Biochemist: The target is a bacterial MOSC domain-containing protein, with this sequence: MSHLINIMYKPKNAQPTNGGYTRIPLQTAQLIAGHGIEGDTKGGGATRHLNIMSVEIQNALAQEGFQTQPGQLGEQLIIEGLDVNTLPAGTHLQIGEQALVEIVEPRTGCAIFERHQDKQRQEASGRLGMIAKVITGGAIALGDTVSVIR

The starting minibinder is: NPVLIQLNFWMMQTMSALRSIRASGRESPRQRRIREVLERRLPRLKRQVAAERRRIRRRAAAGDPEARAAARR

Predicted complex (target, then binder):
């Protein structure tokens, strides 16, 4: 059984933190179809609303020396019990009772990521999570079930 | 030690979420399911923290300088 264990977002007036990835943790949030997390400045692209990561992969990266404290990899959602990087594009995830997201593509690193982590992006190749779009909005909370649909 | 820091964060976050659900008074069926998930997760996290602390202590006893610094914290 897979569960949502962390929610991070970047509000407009978030203060910078070390390394350039500024994220605020939430216990509950509203997902908005076509956008991502309500109030998240990283939302609102055509199909790139959320970066979703698996905690098991974050744990492995931490053992390799990556900075993985929440938000340090640029993620919005962390899931336990499902390796999201194994999910094909088009896979739907239901989160909680109403919210539905669709897996779009693997997330890749960039120059900001390499400088922040003091590592090359290929050291984390294929392990930086999956980009998703929000198909159906709804409330999400820590501990919500995450189910693969279709 | 980034592994221990990450585990402690998730343990504390889980405890905070449980306190919020318990403080809300009447518990919805969804909140009950969430509480049950978090109540199962918390002891697992506590065991993982303890296991990681033991691993750090064993490496420190074997002379690993990074582990010795981490064990003193």
């Amino acid at each position: 059984m897979s569960h949502l264990i962390n929610i991070m977002y970047k509000p407009k007036n978030a203060q910078p933190t070390n390394g350039g990835y500024t994220r605020i943790p939430l216990q509950t949030a509203q997902l908005i179809a076509g956008h991502g997390i309500e109030g998240d400045t990283k939302g609102g692209g055509a199909t790139r609303h959320l970066n979703i990561m698996s905690v098991e992969i974050q744990n492995a990266l931490a053992q390799e020396g990556f900075q993985t404290q929440p938000g340090q990899l640029g993620e919005q959602l962390i899931i336990e019990g499902l390796d999201v990087n194994t999910l094909p594009a088009g896979t739907h995830l239901q989160i909680g009772e109403q919210a539905l997201v669709e897996i779009v593509e693997p997330r890749t690193g960039c120059a900001i990521f390499e400088r922040h982590q003091d590592k090359q992006r290929q050291e984390a190749s294929g392990r930086l999570g999956m980009i998703a779009k929000v198909i159906t909005g709804g409330a999400i909370a820590l501990g919500d079930t995450v189910s693969v649909i279709r | 030690n980034p592994v221990l820091i990450q585990l402690n964060f998730w343990m504390m976050q889980t405890m905070s979420a449980l306190r919020s659900i318990r403080a809300s008074g009447r518990e919805s069926p969804r909140q009950r399911r969430i509480r049950e998930v978090l109540e199962r997760r918390l002891p697992r996290l506590k065991r993982q923290v303890a296991a990681e602390r033991r691993r750090i202590r064993r490496r420190a006893a074997a002379g690993d300088p990074e582990a010795r610094a981490a064990a003193r914290r």

Structural biologist: All the structures and effects we discuss come from a prediction model, not from measurement, and real binding may differ.

Biochemist: What does Q6H do in the binder's first helix?

Structural biologist: Predicted affinity decreases sharply. Binder Gln6 hydrogen-bonds to the target's Asn59 and Thr68, whereas with histidine the model cannot place the binder reliably. A rigid ring may be unable to meet those partners as a flexible amide does.

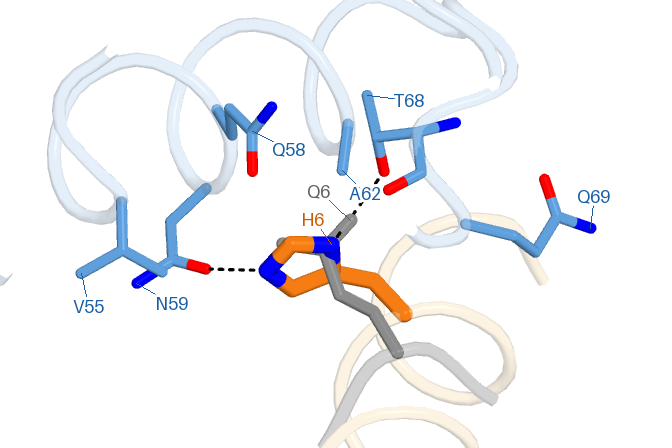
Q6H near target Asn59 and Thr68, with the old side chain gray, the new one orange and target residues blue. Here and below, any dashes link polar atoms that lie close in one sampled model; some don't hold up in repeat predictions, and the text doesn't count them.

Biochemist: And V3F, near the start of that helix?

Structural biologist: It is predicted to strengthen binding. Valine rests against target Ala62 and Gln63; phenylalanine keeps both and also reaches Asn59. The broader side chain probably covers more of this target helix. Phe3 is carried forward.

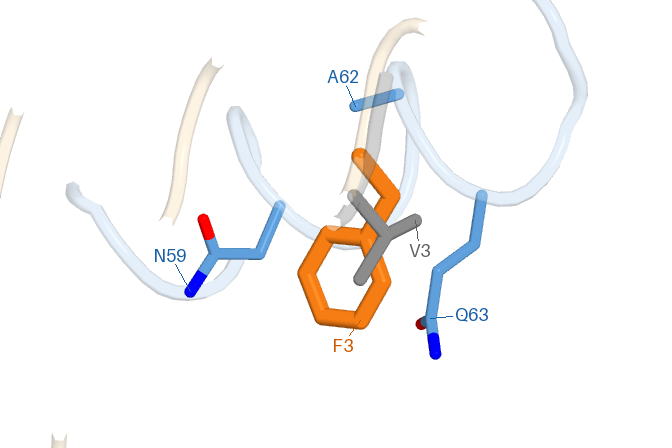
V3F beside target Asn59, Ala62 and Gln63.

Biochemist: How does Q13N/R30L fare, with a mutation in each of the first two helices?

Structural biologist: It is far inferior by the score. Binder Gln13 hydrogen-bonds to target Asn6 and touches Leu142, while binder Arg30 contacts Glu97, bonds to the Ala139 backbone and forms a salt bridge with Asp144. The variant has no dependable placement. Asparagine has less reach and leucine has no charge, so either could be responsible.

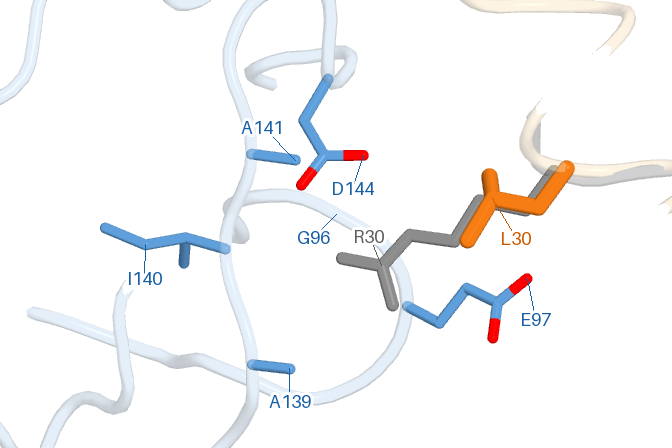
R30L near target Glu97, Ala139 and Asp144, with the variant laid onto the earlier pose.

Biochemist: What about A17Y in the first helix?

Structural biologist: This is predicted to be strongly deleterious. Alanine touches target Gln27, and tyrosine extends to Thr28, Ala141 and Leu142 as well, but binder Ser20 loses its hydrogen bond to Gln27. The bulky ring may disturb the local fit despite touching more surface.

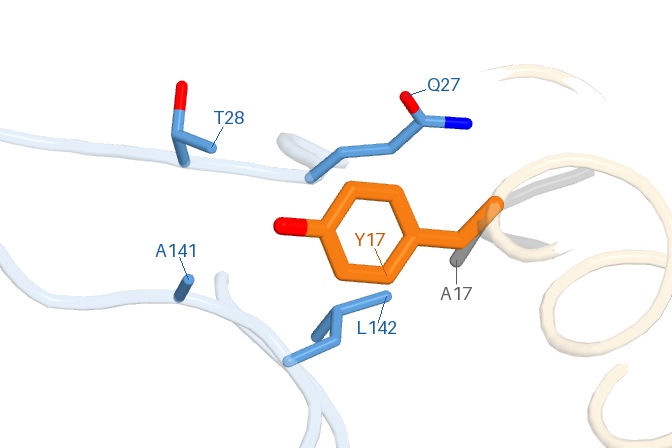
A17Y among target Gln27, Thr28, Ala141 and Leu142.

Biochemist: And A17T at the same position?

Structural biologist: Predicted affinity again falls steeply. In place of alanine's contact with target Gln27, there is no trustworthy arrangement of the complex. Threonine is branched close to the backbone and suits helices less well. With both larger residues faring badly, I infer that space here is tight.

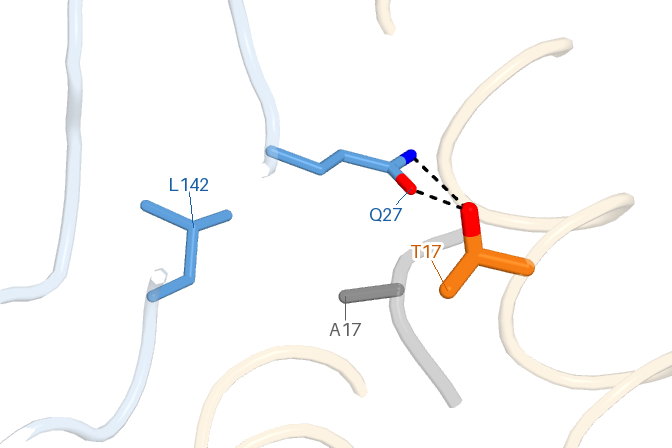
A17T beside target Gln27 and Leu142.

Biochemist: What happens with S16D/R30Q?

Structural biologist: The pair is predicted to weaken binding greatly. Binder Ser16 hydrogen-bonds to target Gln27, and Arg30 pairs with target Asp144; after the change, the binder's position is uncertain. Adding a negative charge and removing a positive one might both hurt near an acidic patch, but their effects cannot be separated.

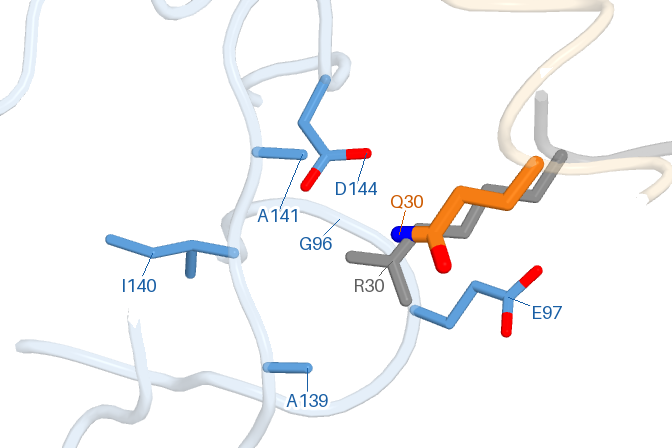
R30Q near target Glu97, Ala139 and Asp144, with the variant laid onto the earlier pose.

Biochemist: What does V37F do in the second helix?

Structural biologist: Predicted affinity increases. Valine contacts only target His3, while phenylalanine also lies against Ile5, Leu142 and Gly143, apparently filling a largely nonpolar patch. Elsewhere, binder Trp10 gains contact with target Ile5, and binder Gln6 bonds to the Gln69 backbone. The hydrogen bond to target Gln27 passes from binder Ser16 to the backbone of Ala17, and binder Phe9 and Gln13 lose touch with target Pro25 and Leu142, respectively. Phe37 joins Phe3 in the best design so far.

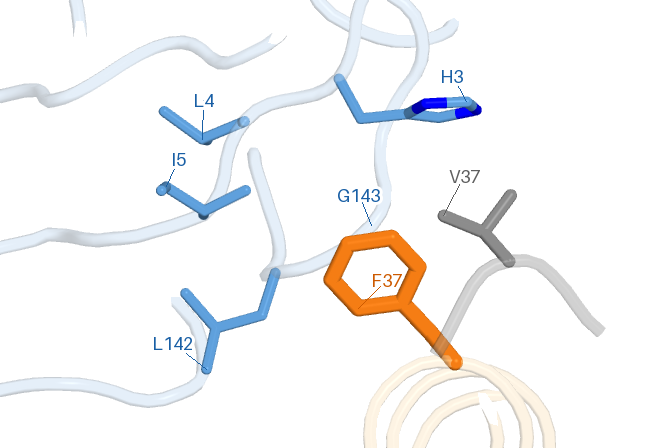
V37F among target His3, Ile5, Leu142 and Gly143.

Biochemist: Does S20D in the first helix change anything?

Structural biologist: It is predicted to be neutral. Serine now only grazes target Gln27, and so does aspartate, which suggests a peripheral position with room for a charge. Binder Gln6 loses a hydrogen bond to the target's Gln58 backbone without evident cost. Ser20 stays.

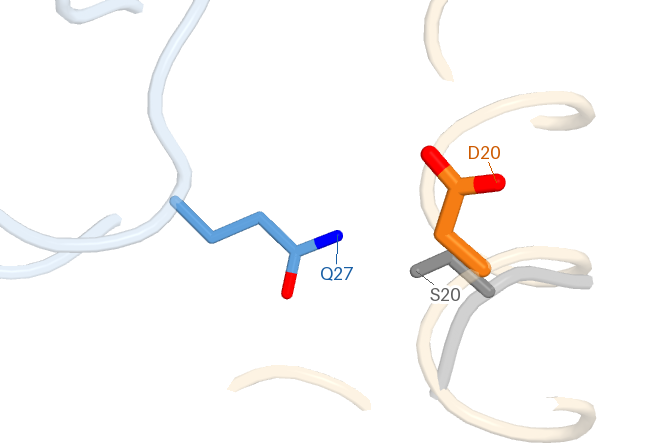
S20D beside target Gln27.

Biochemist: What if position 37 changes again, with F37L?

Structural biologist: The result is far inferior by the score. Leucine keeps target His3 and Gly143 but lets go of Ile5 and Leu142. The first helix adjusts too: binder Ser16 and Ser20 bond to target Gln27, while Ala17 and Ile21 lose their hold on it. Being hydrophobic seems insufficient here; the ring's breadth probably matters.

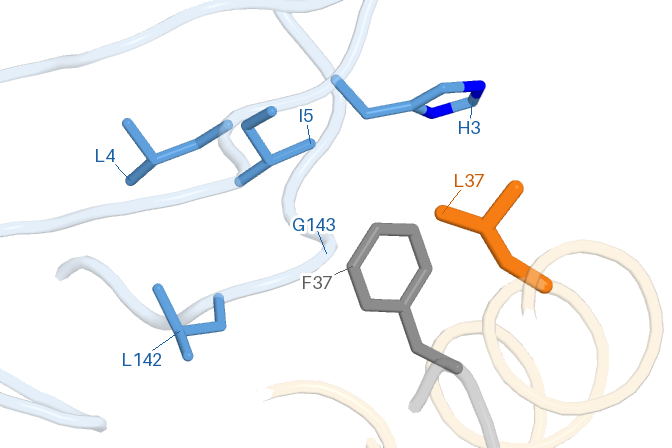
F37L among target His3, Ile5, Leu142 and Gly143.

Biochemist: And its neighbour, with L38R?

Structural biologist: Predicted affinity drops substantially. Leucine only brushes target Leu142, whereas arginine hydrogen-bonds to its backbone, and binder Arg30 and Arg33 gain salt bridges to target Asp144 and Glu97. However, binder Gln6 loses its bonds to the Gln58 and Gln69 backbones, and Ala17 loses its bond to Gln27. The second helix may gain at the first one's expense.

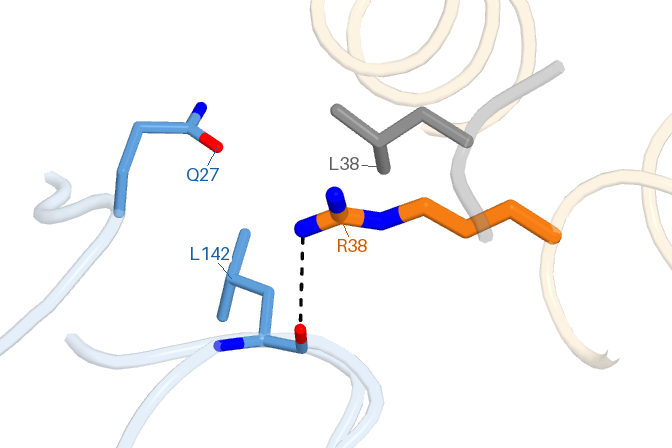
L38R near target Gln27 and Leu142.

Biochemist: How does Q13N/F37R turn out?

Structural biologist: It is predicted to be highly deleterious. Binder Gln13 bonds to target Asn6 and Phe37 covers the patch around target Ile5 and Leu142, but the variant finds no convincing place on the target. A charge on that patch is a plausible cause, though Q13N also appears in an earlier poor pair and may contribute.

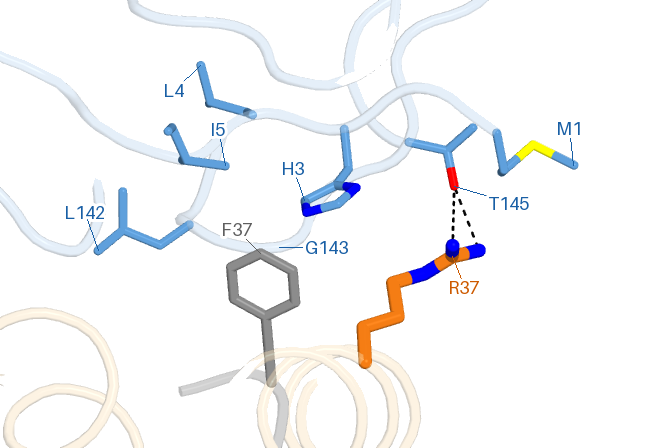
F37R near target His3, Ile5, Leu142 and Gly143.

Biochemist: What about I34K/R44W, both in the second helix?

Structural biologist: Binding is predicted to weaken markedly. Binder Ile34 sits against target Gln27 and Ala141, and Arg44 forms a salt bridge with Glu80. The variant's docking is too uncertain to read new contacts. Lysine brings charge to a nonpolar contact and tryptophan cannot make a salt bridge, so neither can be singled out.

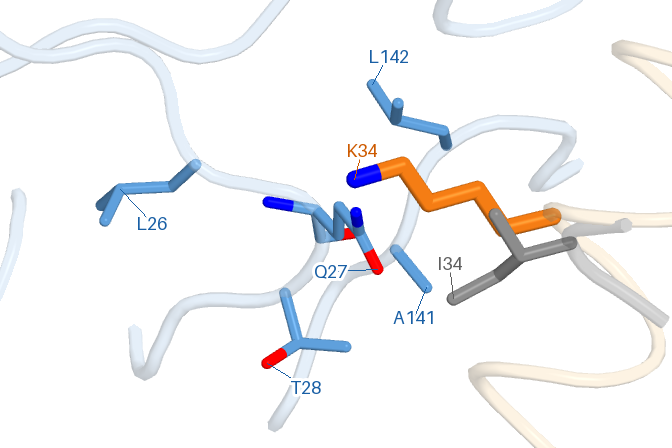
I34K near target Gln27 and Ala141, with the variant laid onto the earlier pose.

Biochemist: And F9E/I21R in the first helix?

Structural biologist: Predicted affinity is about unchanged. Binder Phe9 touches target Pro70 and Ile21 touches Gln27, while neither charged replacement holds a lasting contact. The binder shifts, bringing its Pro2 to target Gln69 and its Phe3 to Val55 and Gln58, and giving up other contacts nearby. That repositioning may offset the losses. The pair is not kept.

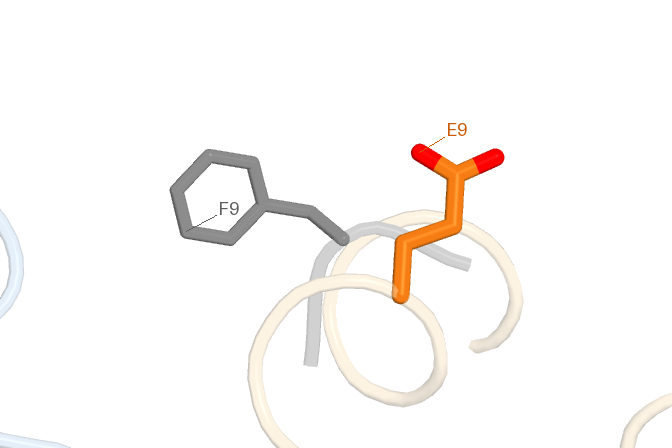
F9E with the old binder laid onto the new pose and no target residue close enough to draw.

Biochemist: What does the binder mutation I5V do?

Structural biologist: It is level with the best design so far by the score. Both side chains lean on target Gln69, so isoleucine's extra carbon seems to add little. The binder keeps Ile5.

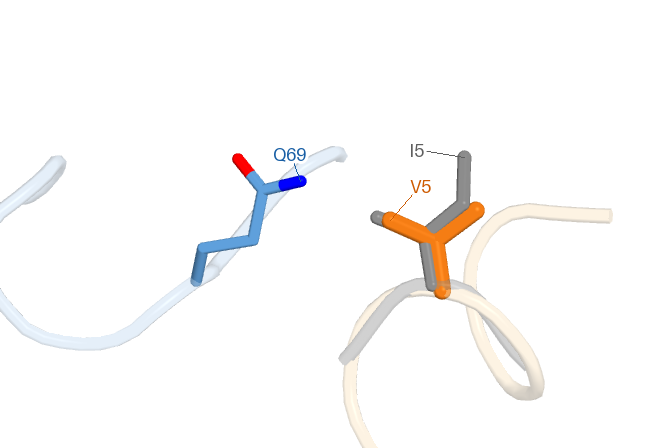
I5V beside target Gln69.

Biochemist: How about Q6N/A67G, in the first and third helices?

Structural biologist: Together they are predicted to be beneficial. Like glutamine, binder Asn6 hydrogen-bonds to target Asn59, Thr68 and the Gln69 backbone, although it gives up the contacts with Gln58 and Ala62. Position 67 has no persistent target contact as either alanine or glycine. The shorter amide may make the same bonds with less flexibility to lose, but neither mutation is tested alone, so the credit goes to the pair. Both are carried forward.

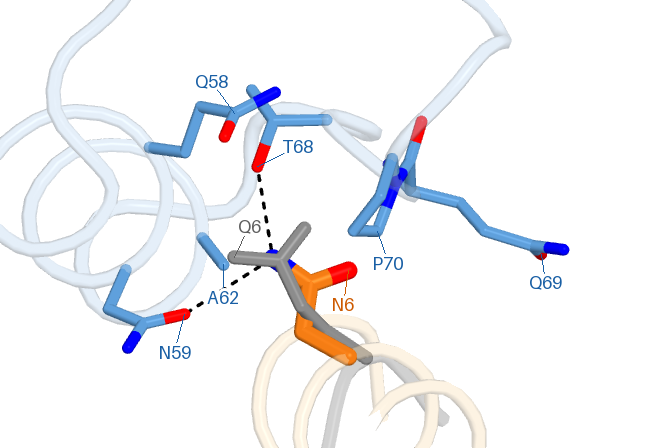
Q6N among target Gln58, Asn59, Ala62, Thr68 and Gln69.

Biochemist: What comes of R41H in the second helix?

Structural biologist: Predicted affinity decreases. Binder Arg41 lies along target Ile5 and forms a salt bridge with Glu80; histidine maintains neither. Being shorter and mostly uncharged, it probably cannot replace arginine's reach or its positive tip.

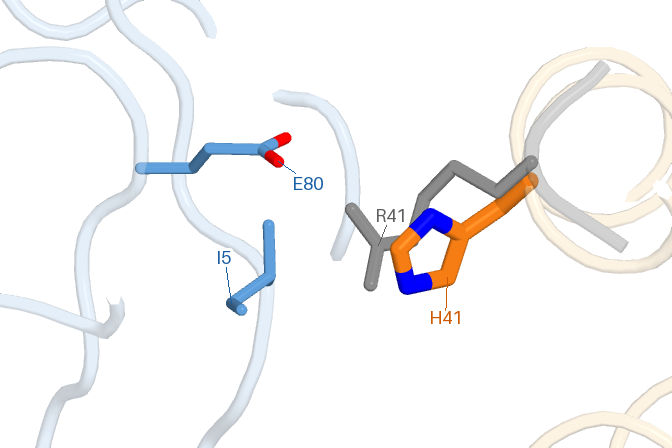
R41H near target Ile5 and Glu80.

Biochemist: And A60R/D64G, in the second helix and the loop after it?

Structural biologist: The predicted effect is neutral. Neither position engages the target consistently, before or after, which probably explains the tolerance. Binder Phe9 loses a contact with target Gln69 at no apparent cost. The pair is not adopted.

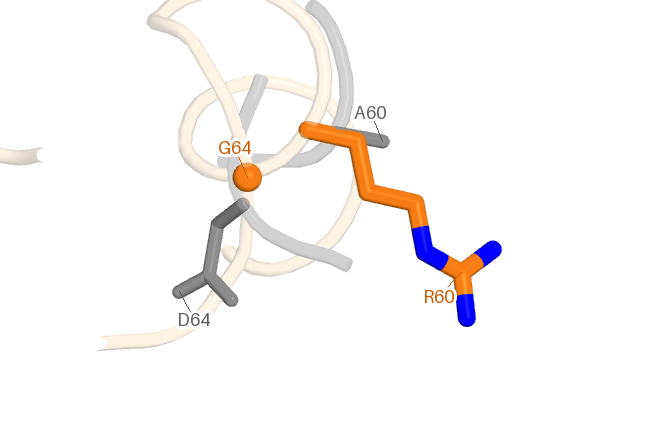
A60R/D64G, with no target residue close enough to draw.

Biochemist: What does M11K do in the first helix?

Structural biologist: Binding is predicted to stay much the same. Although position 11 follows Trp10, neither methionine nor lysine makes a sustained target contact, so the added charge presumably lies clear of the interface. Met11 remains.

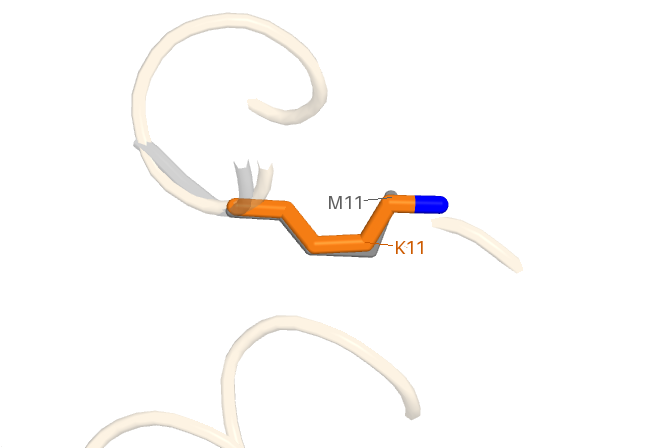
M11K, with no target residue close enough to draw.

Biochemist: And R22A, further along that helix?

Structural biologist: It makes no real difference to predicted affinity. Neither arginine nor alanine has a regular partner on the target, so this charge, unlike that of Arg41, appears dispensable. The mutation is not retained.

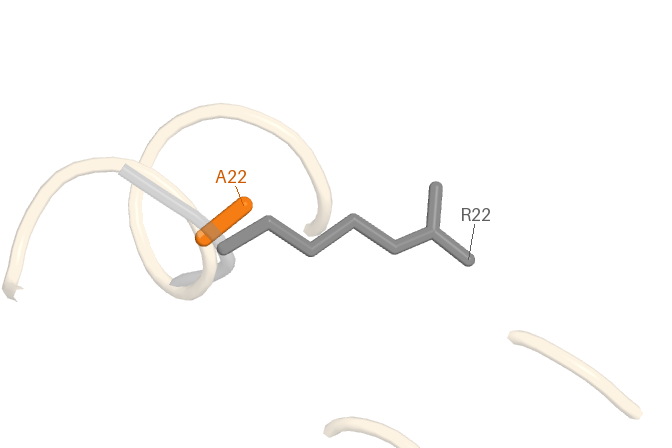
R22A, with no target residue close enough to draw.

Biochemist: Which design comes out best overall?

Structural biologist: The one carrying V3F/Q6N/V37F/A67G. It is far superior to the start by the score, and its interface is predicted with confidence. Its sequence is: NPFLINLNFWMMQTMSALRSIRASGRESPRQRRIREFLERRLPRLKRQVAAERRRIRRRAAAGDPEGRAAARR

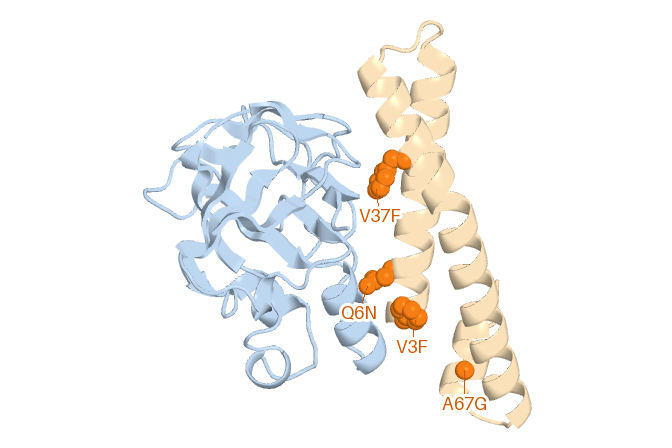
The final complex, with the target pale blue, the binder pale orange and side chains that differ from the start as orange spheres.

Biochemist: So what does this target want from a binder?

Structural biologist: The predictions favor two helices combining broad aromatic contacts with well-placed polar groups. In the first, they favor phenylalanine at position 3, against target Asn59, Ala62 and Gln63, and an amide at position 6, bonding to Asn59, Thr68 and the Gln69 backbone. Binder Trp10 contacts target Ile5, Asn6, Val55, Pro70 and Ile78, though it is never varied. Binder Gln13 bonds to target Asn6, and position 17 seems best left small.

In the second helix, they favor phenylalanine at position 37, across target His3, Ile5, Leu142 and Gly143, and a long, positive side chain at position 41 for Glu80. Binder Arg44 also pairs with Glu80, and Ile34 rests against Gln27 and Ala141. These, like Gln13 and Arg30, are changed only in pairs that fare badly, so keeping them is prudent but less firmly supported.

The predictions argue against histidine at binder positions 6 and 41, tyrosine or threonine at 17, a smaller side chain at 37 and arginine at 38. Positions 5, 11, 20 and 22 tolerate the mutations tried. Added contacts do not guarantee a predicted gain, as Tyr17 and Arg38 show: what seems to count is how well the whole interface fits afterwards.